Tuning a helical minibinder against an eL8/eL30-family protein

The starting design is a 72-residue minibinder with three helices, and it rests helices 1 and 3 against a ribosomal protein eL8/eL30/eS12/Gadd45 domain-containing protein from Eubacteriales. Every structure and binding outcome here comes from computation, not experiment.

Target sequence: MNEKERLLSFLGIARRAQKLSMGADAAQEAMQKGKTKLLLLASDLSERSERSARAAAQAASTPVLPAGVTMDEIAFSVGKRTGILAVNDSGFAGKLRAMLEEAAPAGMTEEVDSIDD

Starting binder: DDEPLERLKKYIDILREYVDPEFREEFDELSERFINKFNAKGADSEDDVMDYLLEFFEEFMSIVRRRRRRRQ

On binder helix 1, Tyr11 lies against target Asp89 and Phe92 and hydrogen-bonds to the former, while Ile14, Leu15 and Tyr18 cover target Ile13, Arg16, Ala17 and Gln18. On helix 3, binder Met50, Leu53, Leu54 and Phe57 meet a largely nonpolar patch around target Phe10, Ile13 and Phe92. Binder Asp51 forms salt bridges with target Arg6 and Lys95, and binder Glu46 and Glu58 touch target Gly91 and Met1, respectively. Each variant is made from, and compared with, the best binder so far, called the template.

The variant Y11Q/E46D/D51G is expected to be a much weaker binder. It cannot be placed reliably on the target, so we reason from the old contacts. Gln11 offers no ring to target Phe92, Asp46 has less reach toward target Gly91, and Gly51 cannot form salt bridges and may loosen its helix. Any of these could contribute.

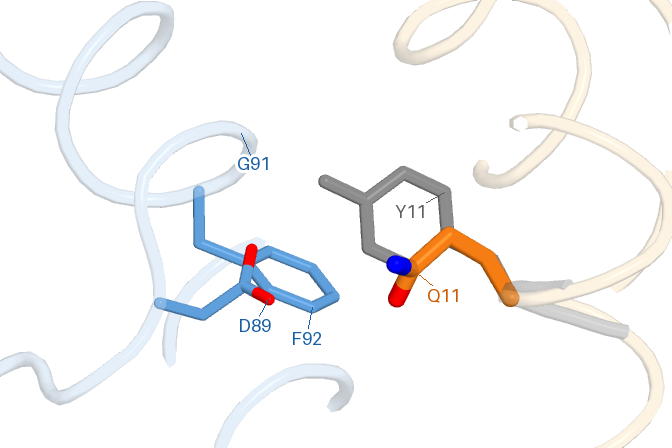
Y11Q laid onto the earlier pose near target Asp89, Gly91 and Phe92, with the old side chain gray, the new one orange and target residues blue. Here and below, any dashes link polar atoms that lie close in one sampled model; the description keeps to bonds found in a majority of the models.

For M50H/L54E, the predicted effect is negative, and the pose is uncertain. In the template, both binder residues lean on target Phe10, and Met50 also reaches target Gly91, Phe92 and Lys95. Polar replacements would have to shed water to cover this patch, probably for little return.

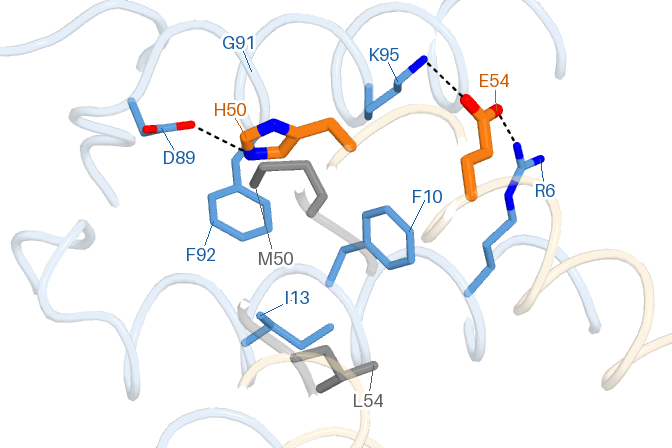
M50H/L54E beside target Phe10, Gly91, Phe92 and Lys95.

Y11R/M50K has a strongly negative predicted effect, again without a dependable pose. Both original side chains contact target Phe92. Their replacements would bring positive charge to that nonpolar ring and near target Lys95, a plausible mismatch.

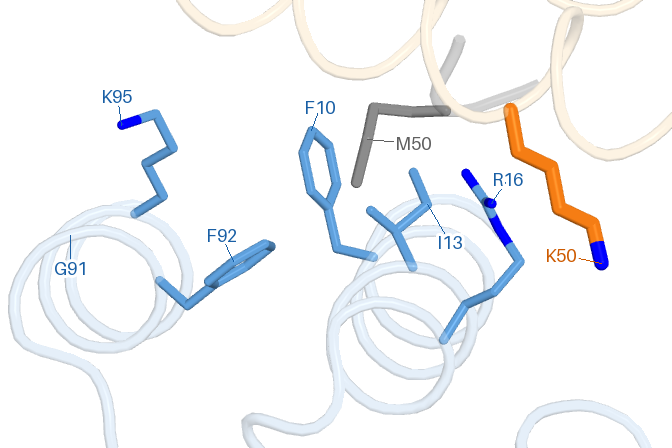
M50K with target Phe10, Phe92 and Lys95.

With I14R/M50I/F57L, we expect a much weaker binder, and no clear placement emerges. Arginine adds bulk and charge where the binder meets target Ala17, isoleucine branches close to the backbone where flexible methionine fits against target Gly91, and leucine offers target Ile13 and Arg16 less surface. Their effects cannot be separated, and the starting design remains the template.

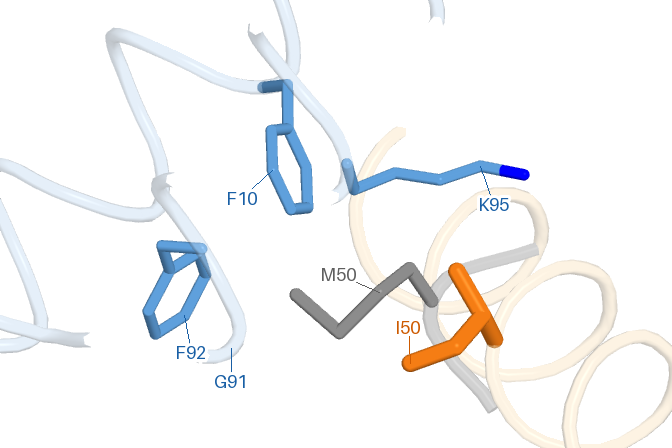
M50I among target Phe10, Gly91, Phe92 and Lys95.

R7Q/F57H is expected to be a stronger binder and becomes the template. Binder Arg7 only grazes target Ser90 and Gly91, and Gln7 makes no lasting contact. His57 keeps the phenylalanine's packing against target Ile13 but not Arg16. Elsewhere, binder Glu58 gains a salt bridge to target Arg6, while binder Tyr11 and Tyr18 stop packing against target Asp89 and Gln18. The new charge pair may help, but this mixed exchange gives no clear explanation.

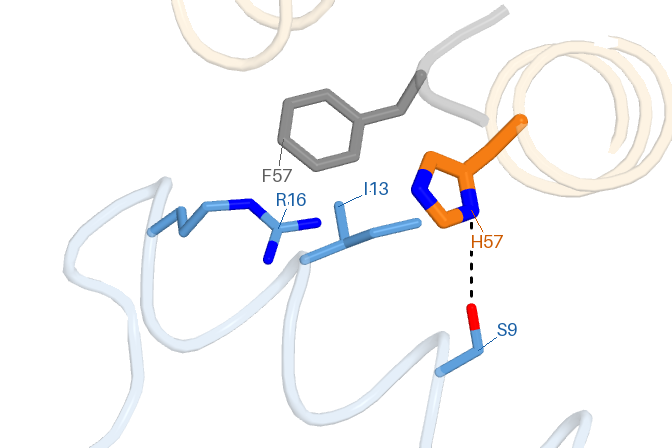
F57H near target Ser9, Ile13 and Arg16.

The predicted effect of F34Y/E58L is strongly positive, and both mutations are carried forward. Binder position 34, on helix 2, stays off the interface. Leu58 still lies against target Arg6, and although it cannot keep the glutamate's salt bridge, binder Glu55 now supplies one. The arginine may be better served this way, with a nonpolar neighbor for its hydrocarbon stem and an acid for its charged tip, though F34Y could also contribute through the fold.

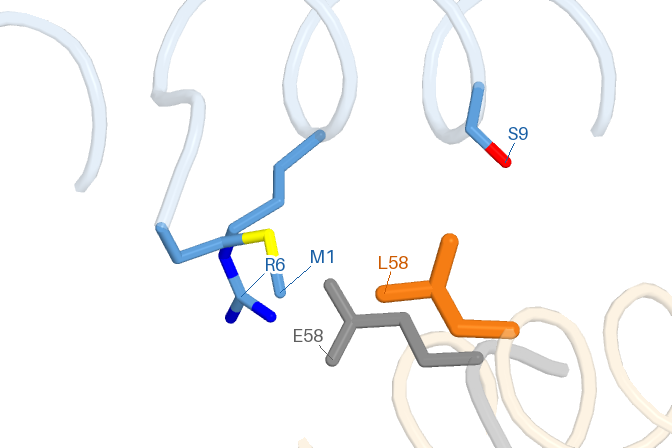
E58L with target Met1, Arg6 and Ser9.

E46A/D51E/H57F is expected to bind much more weakly. In the template, binder Glu46 hydrogen-bonds to target Ser90 and rests on Gly91, whereas alanine does neither. Phe57 replaces a hydrogen bond that His57 now makes to target Arg16 with packing, and binder Leu54 loses target Met99. Glu51 reaches target Arg6 as well as Lys95, and binder Tyr11 gains a hydrogen bond to target Asp89, but these additions apparently do not compensate.

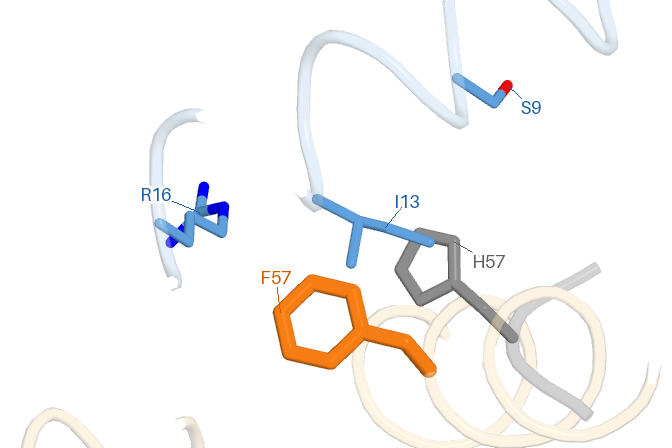
H57F beside target Ser9, Ile13 and Arg16.

For Y11F/L58Q, the predicted effect is large and negative. The binder shifts, and the ring at position 11, lacking its hydroxyl, leaves target Ala17 for Phe10, Gly91 and Lys95 while keeping Phe92. Gln58 gives up target Arg6 and merely brushes Met1 and Ser9. Helix 1 picks up other contacts, but binder Tyr18 loses target Arg16 and binder Glu46 loses its bond to target Ser90. New contacts need not mean a better fit.

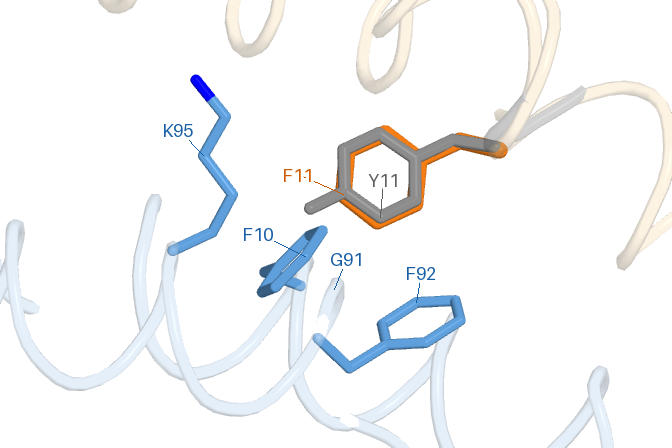
Y11F, with the old binder laid onto the new pose, near target Phe10, Gly91, Phe92 and Lys95.

A much weaker binder is expected from E46S/L58S. Neither serine holds on to the target, so the contacts these positions make with target Ser90, Gly91 and Arg6 disappear. The pose moves, giving binder Asp51 a salt bridge to target Arg6 but separating binder Leu54 from target Met99, among other changes. The longer side chains may help keep helix 3 in register.

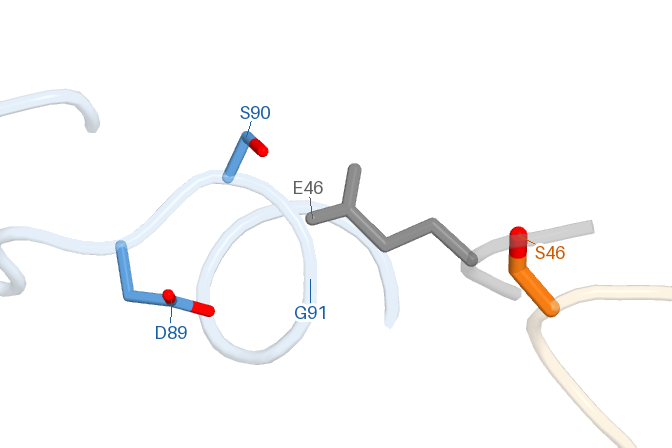
E46S by target Asp89, Ser90 and Gly91.

E3P/S45T/R71A has a positive predicted effect and gives the new template. Binder positions 3 and 45 are in loops, and 71 is at the end of helix 3. None steadily touches the target before or after, so contacts do not explain the gain. An effect on the binder's own conformation is possible.

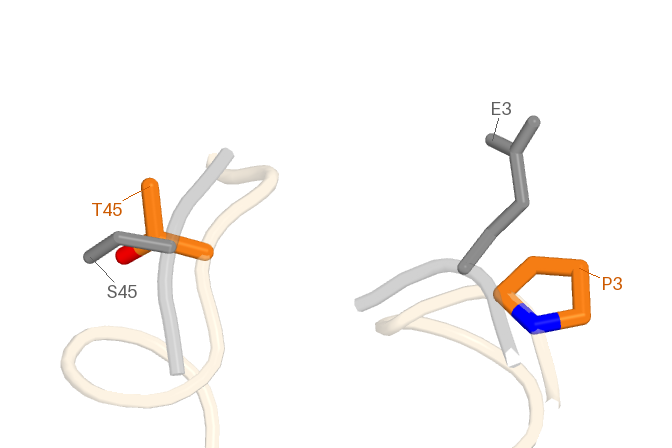
E3P and S45T, with no target residue close enough to draw.

Y11A/M50I/R65E is expected to be a far weaker binder, and its placement is unreliable. Alanine removes the ring that spans target Ala17 and Phe92, while isoleucine reshapes the side chain facing target Phe10 and Gly91. These are likelier causes than the charge reversal at binder position 65, which lies off the template's interface.

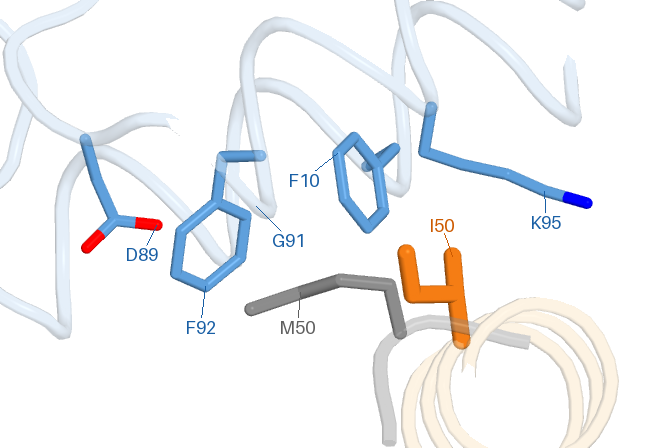
M50I near target Phe10, Gly91, Phe92 and Lys95.

The predicted effect of E46L/L53W/M61S is strongly negative, with no trustworthy pose. Leucine cannot reproduce the hydrogen bonds from binder Glu46 to target Ser90 and the Gly91 backbone. Tryptophan may be too large where binder Leu53 meets target Ile13. Binder Met61 only skims target Ser9, so it has little direct contact to lose.

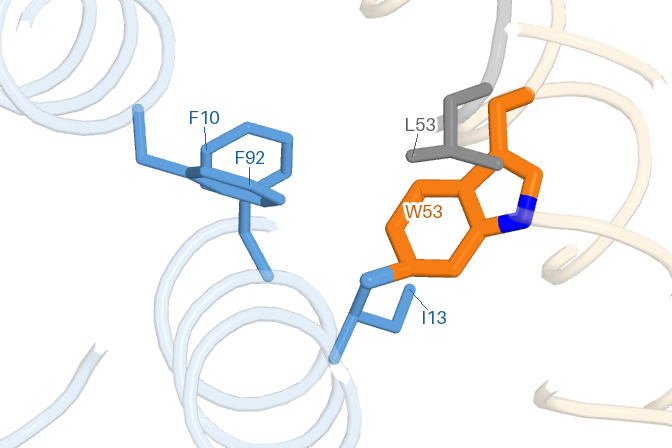
L53W with target Phe10, Ile13 and Phe92.

E46Q/M50L is expected to be a weaker binder. Gln46 removes a negative charge close to target Asp89, which sounds helpful, but it also loses the hydrogen bonds to that target loop. Leu50 retains target Phe10, Gly91 and Phe92, leaving Lys95 to binder Leu54, and binder His57 gains a hydrogen bond to target Ser9. The glutamate's bonds may be worth more than its repulsion costs, although M50L could share responsibility.

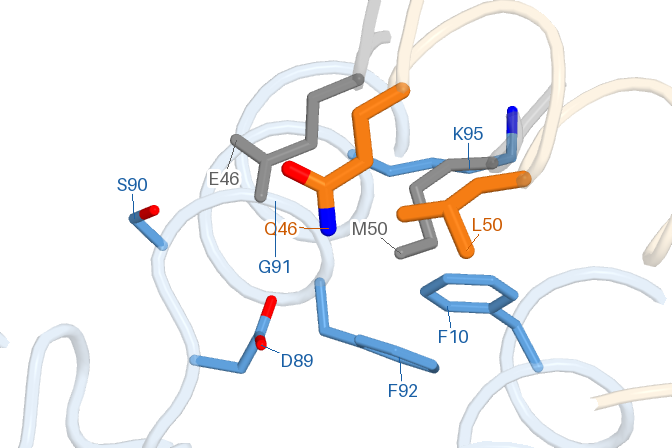
E46Q/M50L beside target Phe10, Asp89, Ser90, Gly91, Phe92 and Lys95.

For I14V/L58F, the prediction is a large negative effect. Val14 settles against target Ala17, which isoleucine only grazes in this template. Phe58, however, loses the leucine's packing with target Arg6 and scarcely reaches Met1. This suggests that shape matters at binder position 58 as well as nonpolar character.

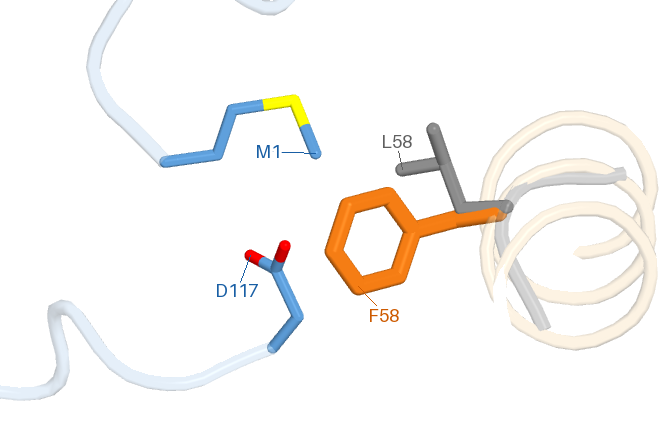
L58F, with the old binder laid onto the new pose, alongside target Met1 and Asp117.

We expect Y11M/E46Q/E55A to be a much weaker binder. Met11 keeps target Phe92 but loses Ala17, and Gln46 touches target Gly91 without the glutamate's hydrogen bonds. Target Arg6 loses both its salt bridge to binder Glu55 and its packing with binder Leu58. A new hydrogen bond from binder His57 to target Ser9 seems too little to offset such widespread losses.

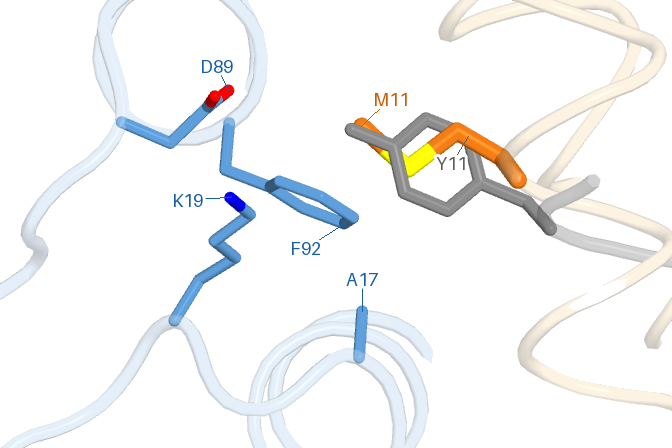
Y11M among target Ala17, Lys19, Asp89 and Phe92.

The predicted effect of D1S/E29R/D47A is positive, and this variant becomes the template. These binder positions, at the amino terminus and on helices 2 and 3, have no persistent target contact in either form. Binder Glu46 does gain packing against target Ser90. Removing the neighboring charge at 47 might help it settle, or the less negative binder may benefit as a whole.

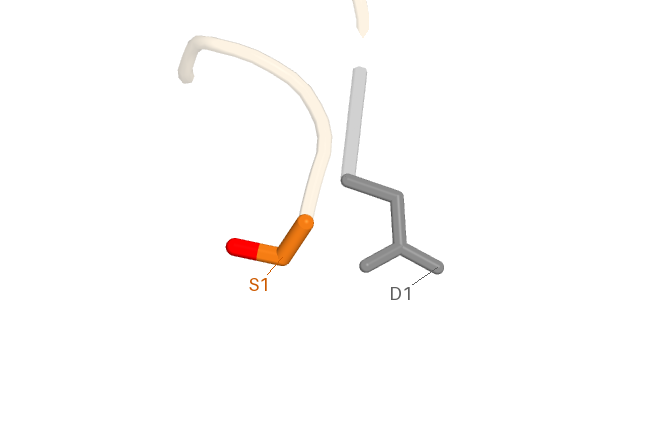
D1S, with no target residue near enough to show.

Y18L/L53F is expected to be a much weaker binder. Both positions keep their partners, target Arg16 for 18 and target Ile13 and Phe92 for 53. Elsewhere, binder Tyr11 trades target Ala17 for Asp89, binder Glu46 is no longer close to that aspartate, and binder Leu58 loses target Arg6. The changed side-chain sizes may disturb how the helices sit, even though local contacts survive.

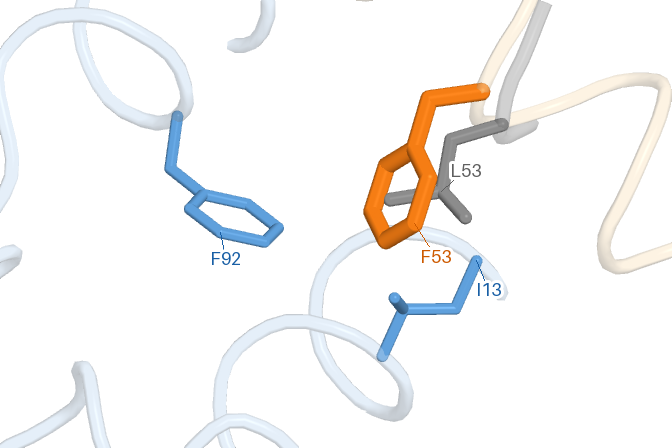
L53F against target Ile13 and Phe92.

For L15Q/L53M, the predicted effect is roughly neutral, so the template stays. Gln15 keeps packing against target Ile13, adds a hydrogen bond to its backbone, and exchanges packing with target Arg16 for a hydrogen bond. Met53 loses target Phe92 and only brushes Ile13, while binder Glu46 stops packing against target Ser90. Polar gains may balance packing losses, or both mutations may matter little.

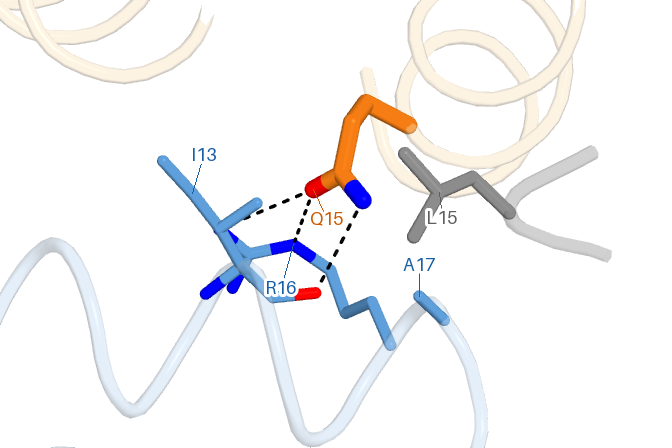
L15Q with target Ile13, Arg16 and Ala17.

The best design overall combines R7Q/F57H, F34Y/E58L, E3P/S45T/R71A and D1S/E29R/D47A. It is expected to be a much stronger binder than the starting design, and its interface is modelled with confidence.

Final binder: SDPPLEQLKKYIDILREYVDPEFREEFDRLSERYINKFNAKGADTEADVMDYLLEFHLEFMSIVRRRRRRAQ

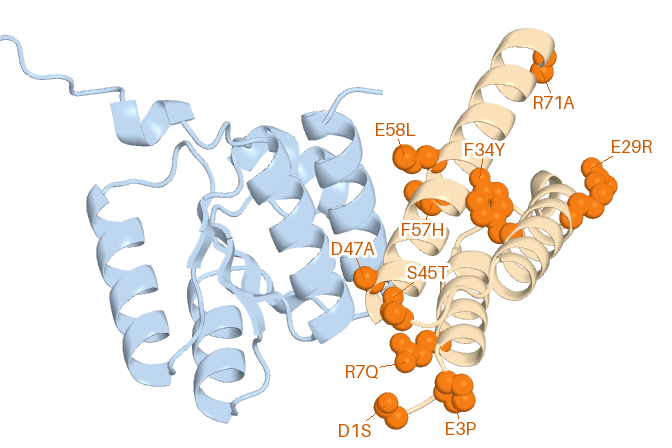
The final complex, with the target pale blue, the binder pale orange and side chains that differ from the start as orange spheres.

Because every variant combines mutations, preferences at single positions remain inferences. The predictions favor a nonpolar center, with binder Met50, Leu53 and Leu54 covering target Phe10, Ile13, Phe92 and Met99. Beside it, they favor Tyr11 spanning target Ala17 and Phe92, supported by binder Ile14, Leu15 and Tyr18 along the target helix, and histidine over phenylalanine at binder position 57. Around this center, they favor acids with definite partners: Glu46 for target Ser90 and the Gly91 backbone, Asp51 for target Lys95, and Glu55 for target Arg6, with binder Leu58 packed alongside.

The predictions disfavor variants that replace binder Tyr11, Glu46 or Met50, even conservatively, that put charge into the nonpolar center, or that place aromatic bulk at 53 or 58. Polar replacements for Leu58 also fare poorly, whereas Gln15 with Met53 is tolerated. With the interface residues preserved, mutations away from the contact surface can still improve predicted binding.